The target is a hydratase, and the binder is a helical miniprotein of 67 residues.

Target sequence: MSELPAERPSGSFDPRAGAARLAAAWRKRTRLAELPPEERPADVAQAYALQAALQQAMGDGSVGWKIAGGSVNGLKASPHGAPLFGFLREPCVHPSGAVLAAPPASAVFTLEVEVALRFGRAAAPAEEPFDPAGMLDAAFLAVEVVCSRFVDRKAVGVPSFIGDDAGFHAFILGDPLPLGAASPLLGEPATLWHHDEQVGPALAGDDRTDPLQSMALFWRHAAQQRWSVPAGAIVSTGTLIKPWDTAGPGTYEGRLGAARVVFSIADIAV

Starting binder: MTNEEIYAFAKEKAKSPEQYLRIASGLFSISLESDGDEYYEYFGMTKEEQEKEAEQDIKALERVLAE

In silico complex, binder last:
Amino acid sequence: MSELPAERPSGSFDPRAGAARLAAAWRKRTRLAELPPEERPADVAQAYALQAALQQAMGDGSVGWKIAGGSVNGLKASPHGAPLFGFLREPCVHPSGAVLAAPPASAVFTLEVEVALRFGRAAAPAEEPFDPAGMLDAAFLAVEVVCSRFVDRKAVGVPSFIGDDAGFHAFILGDPLPLGAASPLLGEPATLWHHDEQVGPALAGDDRTDPLQSMALFWRHAAQQRWSVPAGAIVSTGTLIKPWDTAGPGTYEGRLGAARVVFSIADIAV
Amino acid sequence: MTNEEIYAFAKEKAKSPEQYLRIASGLFSISLESDGDEYYEYFGMTKEEQEKEAEQDIKALERVLAE
């Protein structure tokens, strides 16, 4: 018999009330100072229980996952030795060319240019090793738009931030990338442009995420969580640029080699 | 191993683009497991469970290299 009780809720922690609170904030485009003390996750395990409950409370499906903090230096800076994972809420995933509504009042979007990888078949991380050549059928240039439901995501601590889907707001899926050459393409700089001005410079060295490194981290986490990876699932592998924290309205373009991903952030009231 | 060393090894050993990805991915998995990953402690994994996972990943890489 397993010493880890896989069937019962996270010990005495019941994530449902906090998840309902976060879901309401997400749907209404409102922000929270913090969760009430009894709703706060105390550790990383409770944090992911809250995130799973949030996914259930939203009820509109997921196309996959995002990863934050998976670079060599990101891992060194992590208080729990791992990146942050979140789910890609289906209605928040858009094609290139999308126009996003302005952020909630007093909030600012953070923009990140990433490589997203798609599974061509289902996989079971707890039962098999990751097989990039056999499991993946596509890669894309993408942008993640980050906007926490918390007014000050750093003040609420990492467990609450994880529970808030690691700040996920929207995802823009752009041009395809050569899958078999994903690692050589990471040798080219990725950038972000606002109209004709570069605003998001490329990361380099140990600050830059690597899609295969990110997938190894994802595989370990997904195995521990006993996640199933469905055919068609997308994993976005983390930022290739210094995150652009002051995104205003206008048109943005991520660039990596010849690949592009384009979107706009709407002006305040026209 | 650094990320550059992983890709250099994969480039040297691979006989196909598919094998290149498999070798690099396998090395990333093994490298992360050997770092004394605090991550497993947060989820309550025993040392024995960690070692079993590492052995499975090493065996998978060995199979790829034998192709």
């Amino acid at each position: 018999m397993s010493e880890l009780p896989a069937e019962r809720p996270s010990g005495s922690f019941d994530p449902r009330a906090g998840a309902a609170r976060l879901a309401a904030a997400w749907r209404k485009r409102t922000r929270l100072a913090e969760l009430p003390p009894e709703e706060r996750p105390a550790d990383v395990a409770q944090a992911y229980a809250l995130q799973a409950a949030l996914q259930q409370a939203m009820g509109d499906g997921s196309v996959g996952w995002k990863i934050a903090g998976g670079s060599v230096n990101g891992l060194k800076a992590s208080p729990h030795g791992a990146p942050l994972f979140g789910f890609l809420r289906e209605p928040c995933v858009h094609p290139s060319g999308a126009v996003l509504a302005a952020p909630p009042a007093s909030a600012v979007f953070t923009l990140e240019v990433e490589v997203a990888l798609r599974f061509g078949r289902a996989a079971a991380p707890a039962e098999e090793p990751f097989d990039p050549a056999g499991m993946l059928d596509a890669a894309f240039l993408a942008v993640e738009v980050v906007c926490s439901r918390f007014v000050d995501r750093k003040a609420v601590g990492v467990p609450s931030f994880i529970g808030d889907d690691a700040g996920f707001h929207a995802f823009i899926l752009g041009d395809p990338l050569p899958l078999g050459a994903a690692s050589p393409l990471l040798g080219e700089p990725a950038t972000l442009w606002h109209h004709d001005e570069q605003v998001g410079p490329a990361l380099a060295g140990d600050d830059r995420t690597d899609p295969l490194q990110s997938m190894a981290l994802f595989w370990r986490h997904a195995a521990q969580q006993r996640w199933s990876v469905p055919a068609g699932a997308i994993v976005s592998t983390g930022t290739l640029i210094k995150p652009w924290d002051t995104a205003g309205p206008g048109t943005y373009e991520g660039r990596l080699g010849a690949a592009r991903v384009v979107f706009s952030i709407a002006d305040i009231a026209v | 191993m650094t990320n550059e060393e992983i890709y250099a090894f994969a480039k040297e050993k691979a006989k196909s683009p598919e094998q290149y990805l498999r070798i690099a991915s396998g090395l990333f998995s093994i490298s992360l497991e050997s770092d004394g990953d605090e991550y497993y402690e947060y989820f309550g994994m025993t040392k024995e469970e960690q070692e079993k996972e590492a052995e499975q990943d090493i065996k998978a890489l060995e199979r790829v290299l034998a192709e």

The site spans a target helix running through Leu212, Gln213, Leu217, Arg220 and Gln224, and loops around His80, Pro132 and Asp210. Every structure and every effect on binding here comes from computation, not experiment. Each candidate is compared with the parent sequence, the best design so far. Substitutions are always in the binder, and all residues named with numbers above 67 are the target's.

## Candidate 1

For Arg22→Lys + Asp37→Arg, the predicted binding verdict is strongly unfavorable. In binder helix 2, Arg22 forms a salt bridge with the target's Asp131. Lysine keeps the charge and a contact with Ala133 but loses that bridge, a plausible cost. Position 37 has no steady contact either way, though its charge reversal could contribute.

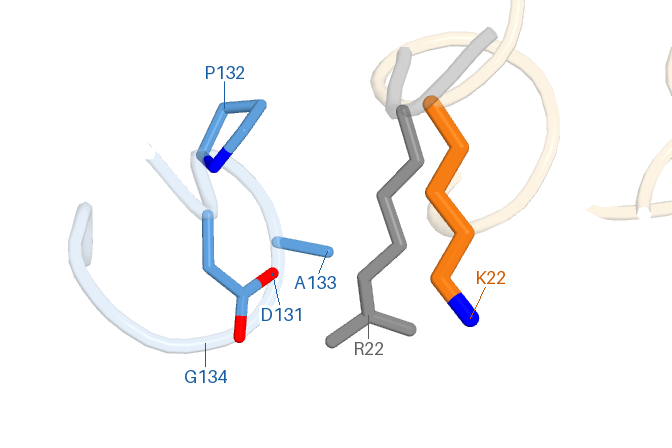
Arg22→Lys near target Asp131 and Ala133, with the old side chain gray, the new one orange and target residues blue. Throughout, dashed lines are the polar contacts of just the one model drawn; the discussion ignores those that don't recur across predictions.

## Candidate 2

Asn3→Arg + Phe28→Ile makes essentially no difference to modelled complex formation. In helix 1, Arg3 keeps the hydrogen bond to the target's Gln213 and adds a salt bridge to Asp210. The smaller Ile28 still meets Leu212 and Gln213 but no longer reaches Asp210. These effects may cancel, and the parent stays.

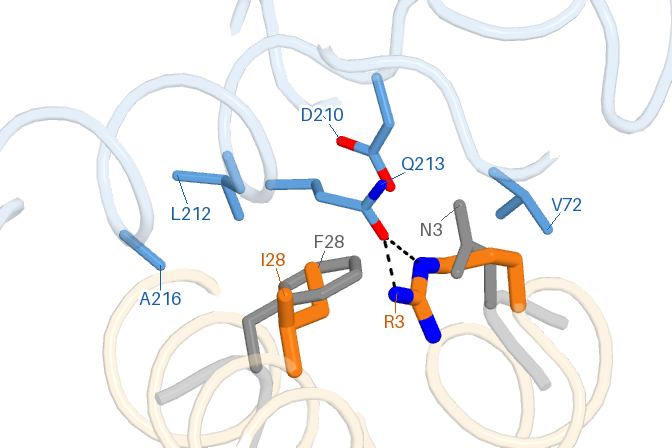
Asn3→Arg + Phe28→Ile beside target Asp210, Leu212 and Gln213.

## Candidate 3

Following Glu53→Phe, the complex is predicted to be more stable. Glu53, in helix 4, only grazes the target's Arg220, whereas the ring rests against Ala126 and Ala223. Binder Tyr40 also gains a hydrogen bond to Arg220. The benefit could come from the new contacts or from removing the glutamate. This becomes the parent sequence.

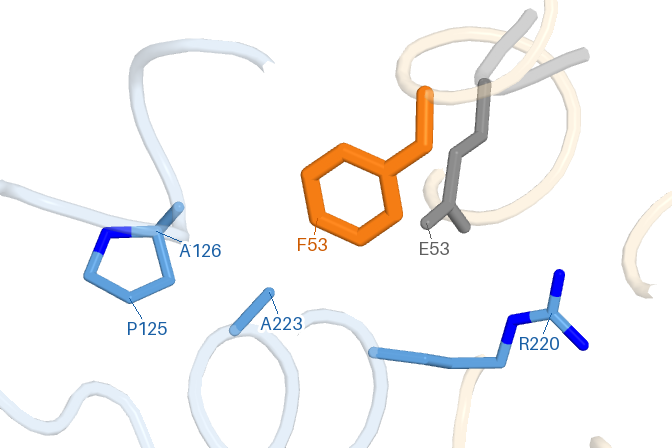
Glu53→Phe with target Ala126, Arg220 and Ala223.

## Candidate 4

The Gln56→Met variant is expected to bind about as tightly as the parent, which is retained. Methionine turns a glancing contact in helix 4 into packing against the target's Glu127 and Glu128. These charged residues may offer a nonpolar side chain little, and the Tyr40 hydrogen bond is lost.

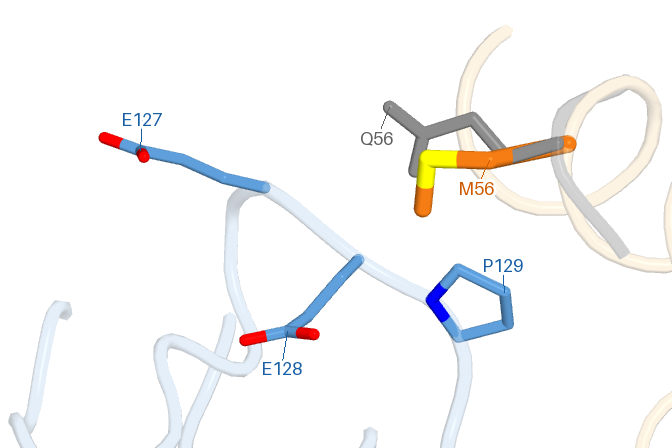
Gln56→Met beside target Glu127, Glu128 and Pro129.

## Candidate 5

Relative to the parent, Phe28→Ile + Leu32→Asp gives a far poorer predicted binder. Leu32, in helix 2, lies against the target's Ala216, Leu217 and Arg220. Aspartate trades all that for a hydrogen bond to Gln213, while Ile28 again loses Asp210. Since Ile28 was tolerated alongside Arg3, placing a charge on this nonpolar patch is the likelier cause.

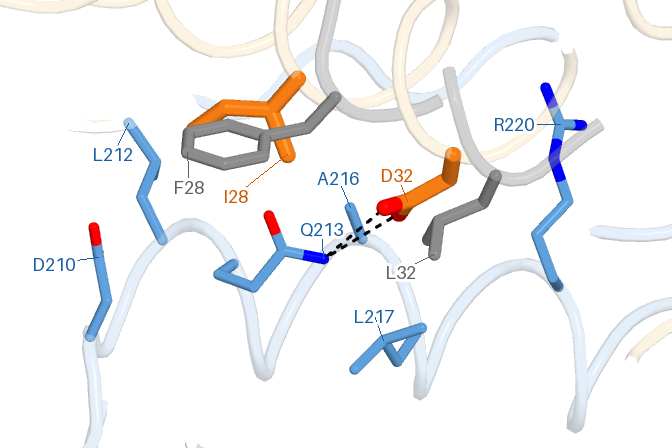
Phe28→Ile + Leu32→Asp near target Leu212, Gln213, Ala216 and Leu217.

## Candidate 6

For Glu18→Lys + Ser25→Ala, the computed verdict is strongly unfavorable. Both lie in helix 2. Lys18 keeps the contact with the target's Ala133, and Ala25 adds Phe130 and Leu212 to the existing Pro132 contact. These contacts do not explain the loss; the charge reversal or lost hydrogen bonds from binder Tyr40 and Lys52 might.

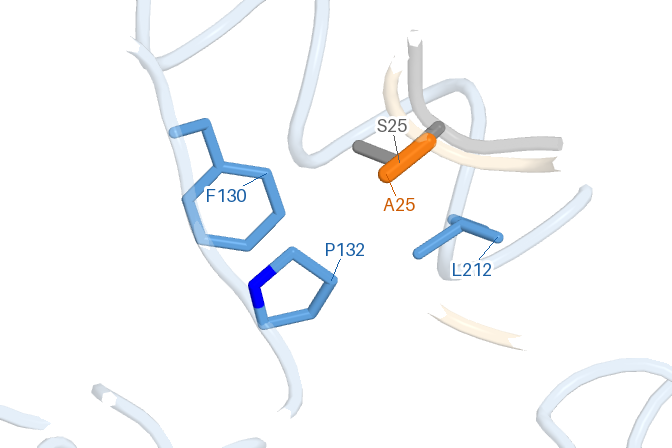
Ser25→Ala with target Phe130, Pro132 and Leu212.

## Candidate 7

Glu18→Phe + Lys52→Thr brings a large predicted loss in complex formation, and the binder cannot be placed reliably. In the parent, Glu18 touches the target's Ala133 and Lys52 hydrogen-bonds to the backbone of Ala126. A bulky ring or a shortened side chain could disturb these contacts, but neither can be singled out.

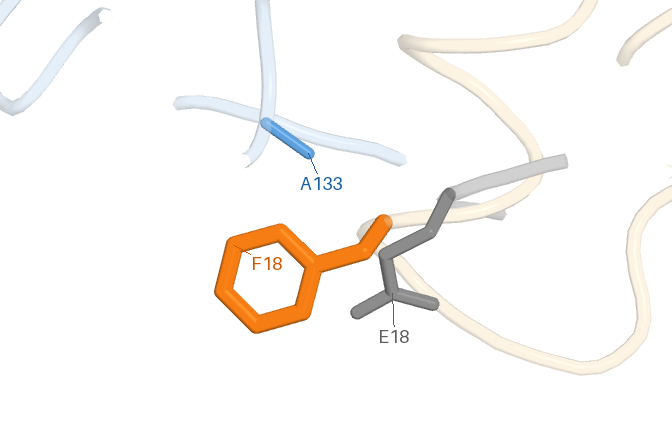
Glu18→Phe beside target Ala133.

## Candidate 8

Following Leu32→Gln + Gln56→His, the modelled complex is much less stable. Gln32 retains the target's Leu217 but loses Ala216 and Arg220, while His56 settles against Glu128 and Pro129. Binder helix 3 also sheds contacts with Gly81 and Ala82. As with aspartate, a polar group at 32 seems ill suited to this surface, though His56 may share responsibility.

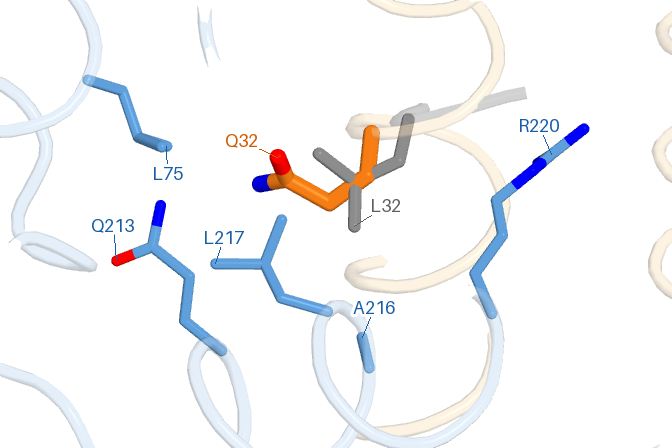
Leu32→Gln near target Ala216, Leu217 and Arg220.

## Candidate 9

The Tyr39→Phe + Phe43→Glu variant is predicted to bind more tightly and becomes the parent sequence. Both positions are in helix 3. Without the hydroxyl, ring 39 leaves the target's Gly81 and gains the nonpolar Pro83 and Leu217. Glu43 gives up Ala82 and Phe85 but hydrogen-bonds to His221, keeping the backbone bond to Gln224. Each side chain plausibly suits its surroundings better, but their contributions are not separated.

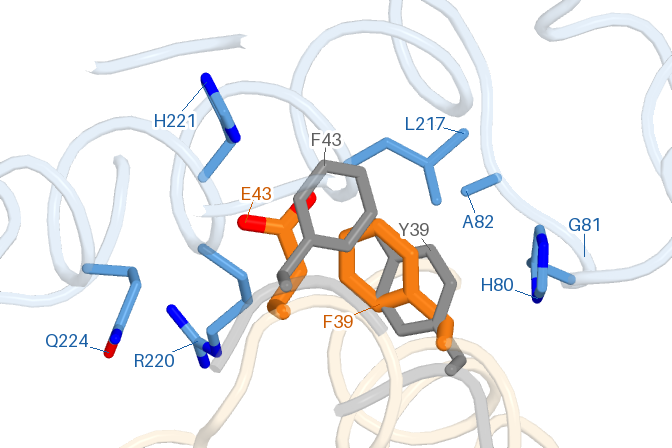
Tyr39→Phe + Phe43→Glu among target Ala82, Leu217, His221 and Gln224.

## Candidate 10

Against the parent, Arg22→Ser + Phe28→Tyr yields a much poorer binder in the prediction. Serine is too short and uncharged to bridge to the target's Asp131. Tyr28 preserves the ring's packing and adds a hydrogen bond to Asp210, yet this does not rescue the pair. As in candidate 1, the missing salt bridge is the leading suspect.

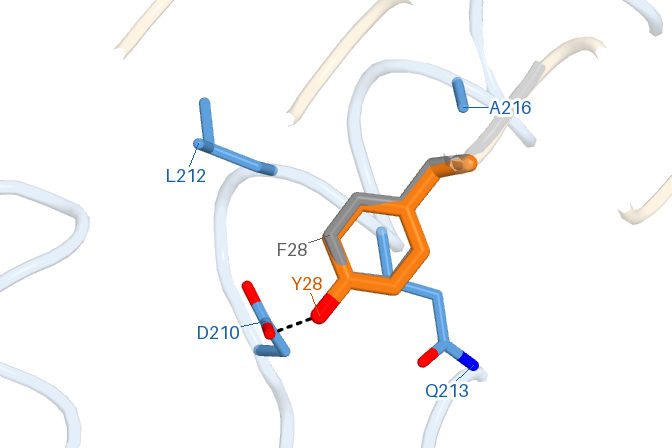
Phe28→Tyr with target Asp210, Leu212 and Gln213.

## Candidate 11

For Glu18→Asp + Phe53→Gln, the predicted verdict is strongly unfavorable. Asp18 keeps both the charge and the contact with the target's Ala133. Phe53 now lies against Arg220, which glutamine only brushes, and binder Met45 loses Arg220 too. These modest changes do not readily explain so large a drop.

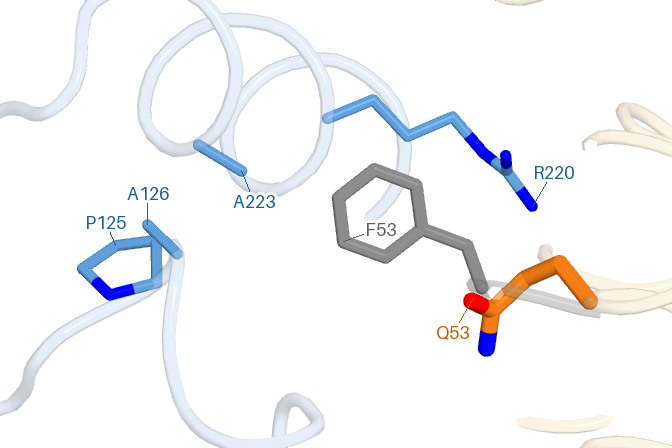
Phe53→Gln near target Arg220 and Ala223.

## Candidate 12

Glu38→Ala leaves computed complex formation about the same, so the parent stands. Glu38, in helix 3, skims the target loop from Pro79 to Gly81, and alanine skims only His80. The glutamate apparently contributes little.

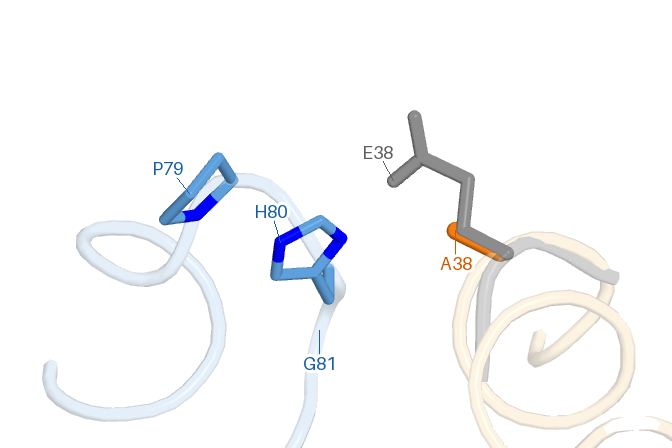
Glu38→Ala beside target Pro79, His80 and Gly81.

## Candidate 13

Following Ser34→Ile + Met45→Phe, the complex is predicted to be more stable, and both substitutions are carried forward. Position 34 makes no steady target contact before or after. In a binder loop, Phe45 meets the same Arg220 and Gln224 as methionine did. A flat, rigid ring may cover them better, although an indirect effect of Ile34 is possible.

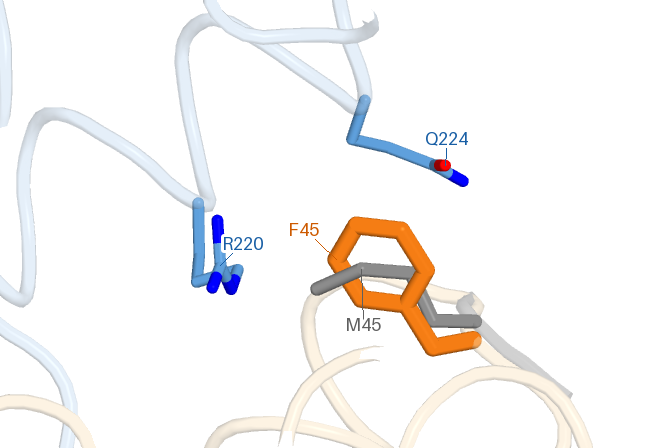
Met45→Phe against target Arg220 and Gln224.

## Candidate 14

The Phe45→His + Ala60→Pro variant is expected to bind far less tightly, with no trustworthy model of the complex. Histidine puts a more polar ring where Phe45 met the target's Arg220 and Gln224. Ala60 has only slight contact with Pro129, but proline could distort helix 4. Either might be responsible.

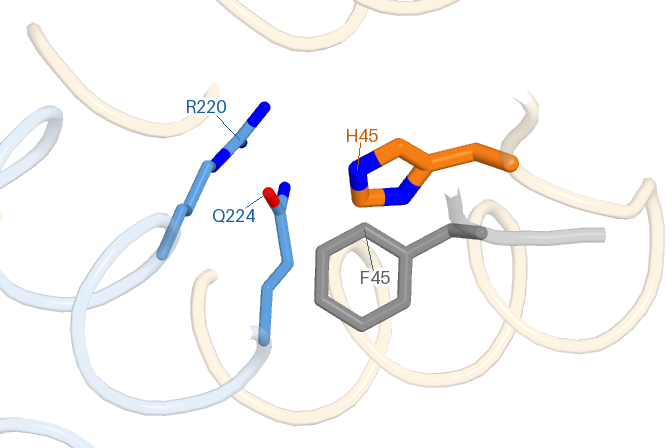
Phe45→His near target Arg220 and Gln224.

## Candidate 15

Relative to the parent, Glu38→Arg + Phe53→Leu makes a poorer predicted binder. Arg38 goes well beyond the glutamate's faint contact, hydrogen-bonding to the backbone of the target's Ser78 and Pro79 and lying along His80 and Gly81. Leu53 still meets Arg220. The added contacts leave the decline unexplained.

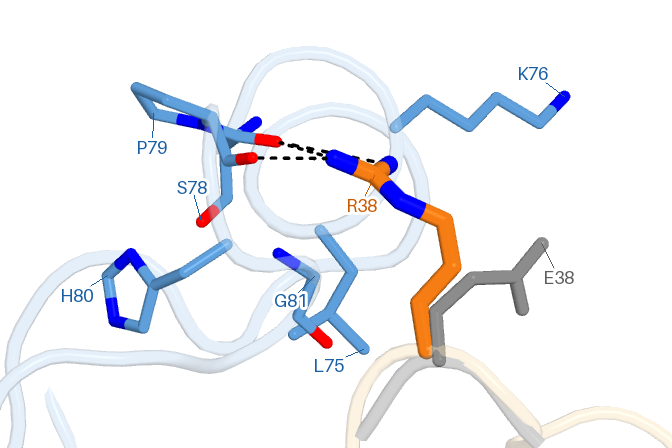
Glu38→Arg with target Ser78, Pro79, His80 and Gly81.

## Candidate 16

For Glu18→Ile + Leu21→Tyr, the modelled binding verdict is unfavorable. Ile18 largely withdraws from the target's Ala133. Tyr21 leaves Pro132 for Gly180 and Ser183, hydrogen-bonding to the Gly180 backbone. That bond may not repay the loosened hold of helix 2 on the Pro132 loop.

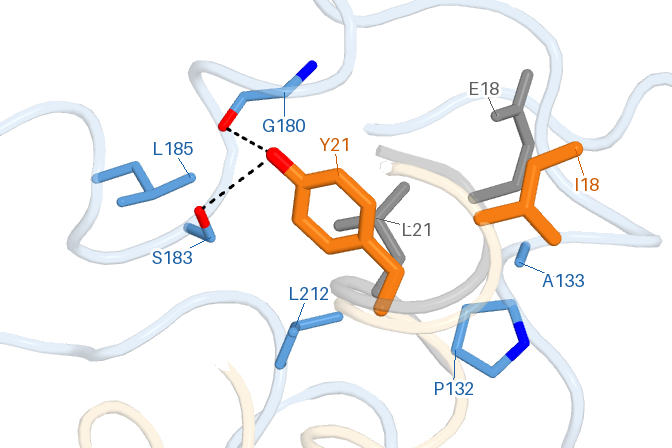
Glu18→Ile + Leu21→Tyr near target Pro132, Ala133, Gly180 and Ser183.

## Candidate 17

Tyr40→Gly causes a large predicted loss in complex formation, and the binding position becomes uncertain. Tyr40 both hydrogen-bonds to the target's Arg220 and lies against it. Glycine can do neither and may also destabilize helix 3, so the loss could reflect folding as well as contact.

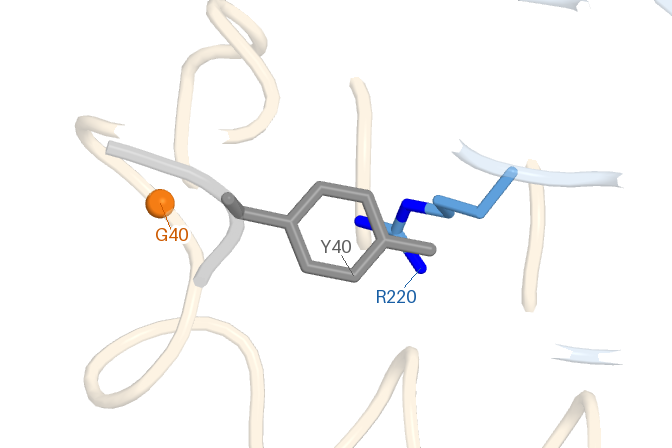
Tyr40→Gly beside target Arg220.

## Candidate 18

Following Phe53→Ser, the computed complex is about equally stable, and the parent is kept. Serine hardly reaches the target's Arg220, which also loses its polar links to binder Glu33, Tyr40 and Asp57, while Phe39 gains Gly81. The contacts do not explain this tolerance. It suggests that candidate 3 owed something to removing glutamate, and that Asp18 may have been the larger problem in candidate 11.

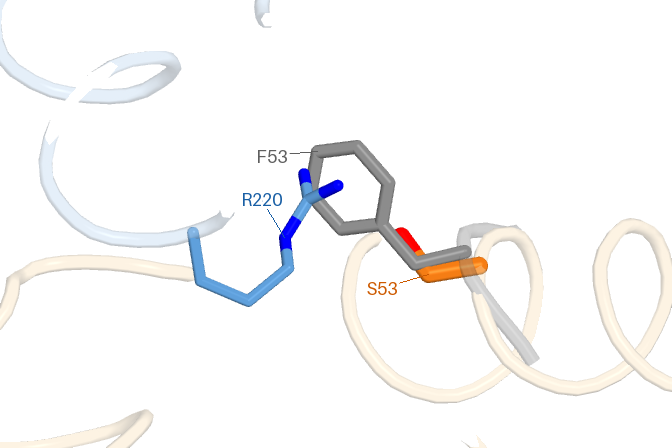
Phe53→Ser beside target Arg220.

## The best design

Candidate 13 is the best overall, carrying Ser34→Ile + Tyr39→Phe + Phe43→Glu + Met45→Phe + Glu53→Phe. It is predicted to bind far better than the starting binder, with a confidently modelled interface.

Final sequence: MTNEEIYAFAKEKAKSPEQYLRIASGLFSISLEIDGDEFYEYEGFTKEEQEKFAEQDIKALERVLAE

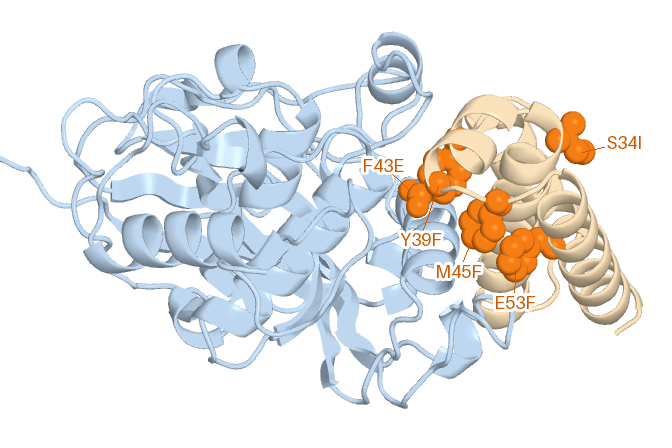
The final complex, with the target pale blue, the binder pale orange and side chains that differ from the start as orange spheres.

## What this target wants

The predictions favor a binder that surrounds the target's Arg220. Binder Phe39, Tyr40, Phe45 and Phe53 supply rings, and Glu33 and Asp57 supply salt bridges. Tyr40 has the clearest support, while position 53 also accepts serine. Nearby, the models favor nonpolar Leu32 and Phe39 against the target's Leu217, with Glu43 hydrogen-bonding to His221.

At the target's Asp131 to Ala133 loop, they favor Arg22 for the salt bridge, Leu21 against Pro132, and Glu18, whose replacements all fared worse, though always alongside another substitution. Binder Tyr7 and the hydrophobic Phe28 cover the target's Asp210 and Leu212. Positions 38 and 56 tolerate alanine and methionine, respectively, without benefit.

The predictions argue against polar side chains at 32, lysine or serine at 22, glycine at 40 and, more tentatively, proline in helix 4. They also caution against trading established packing or a salt bridge for a new hydrogen bond.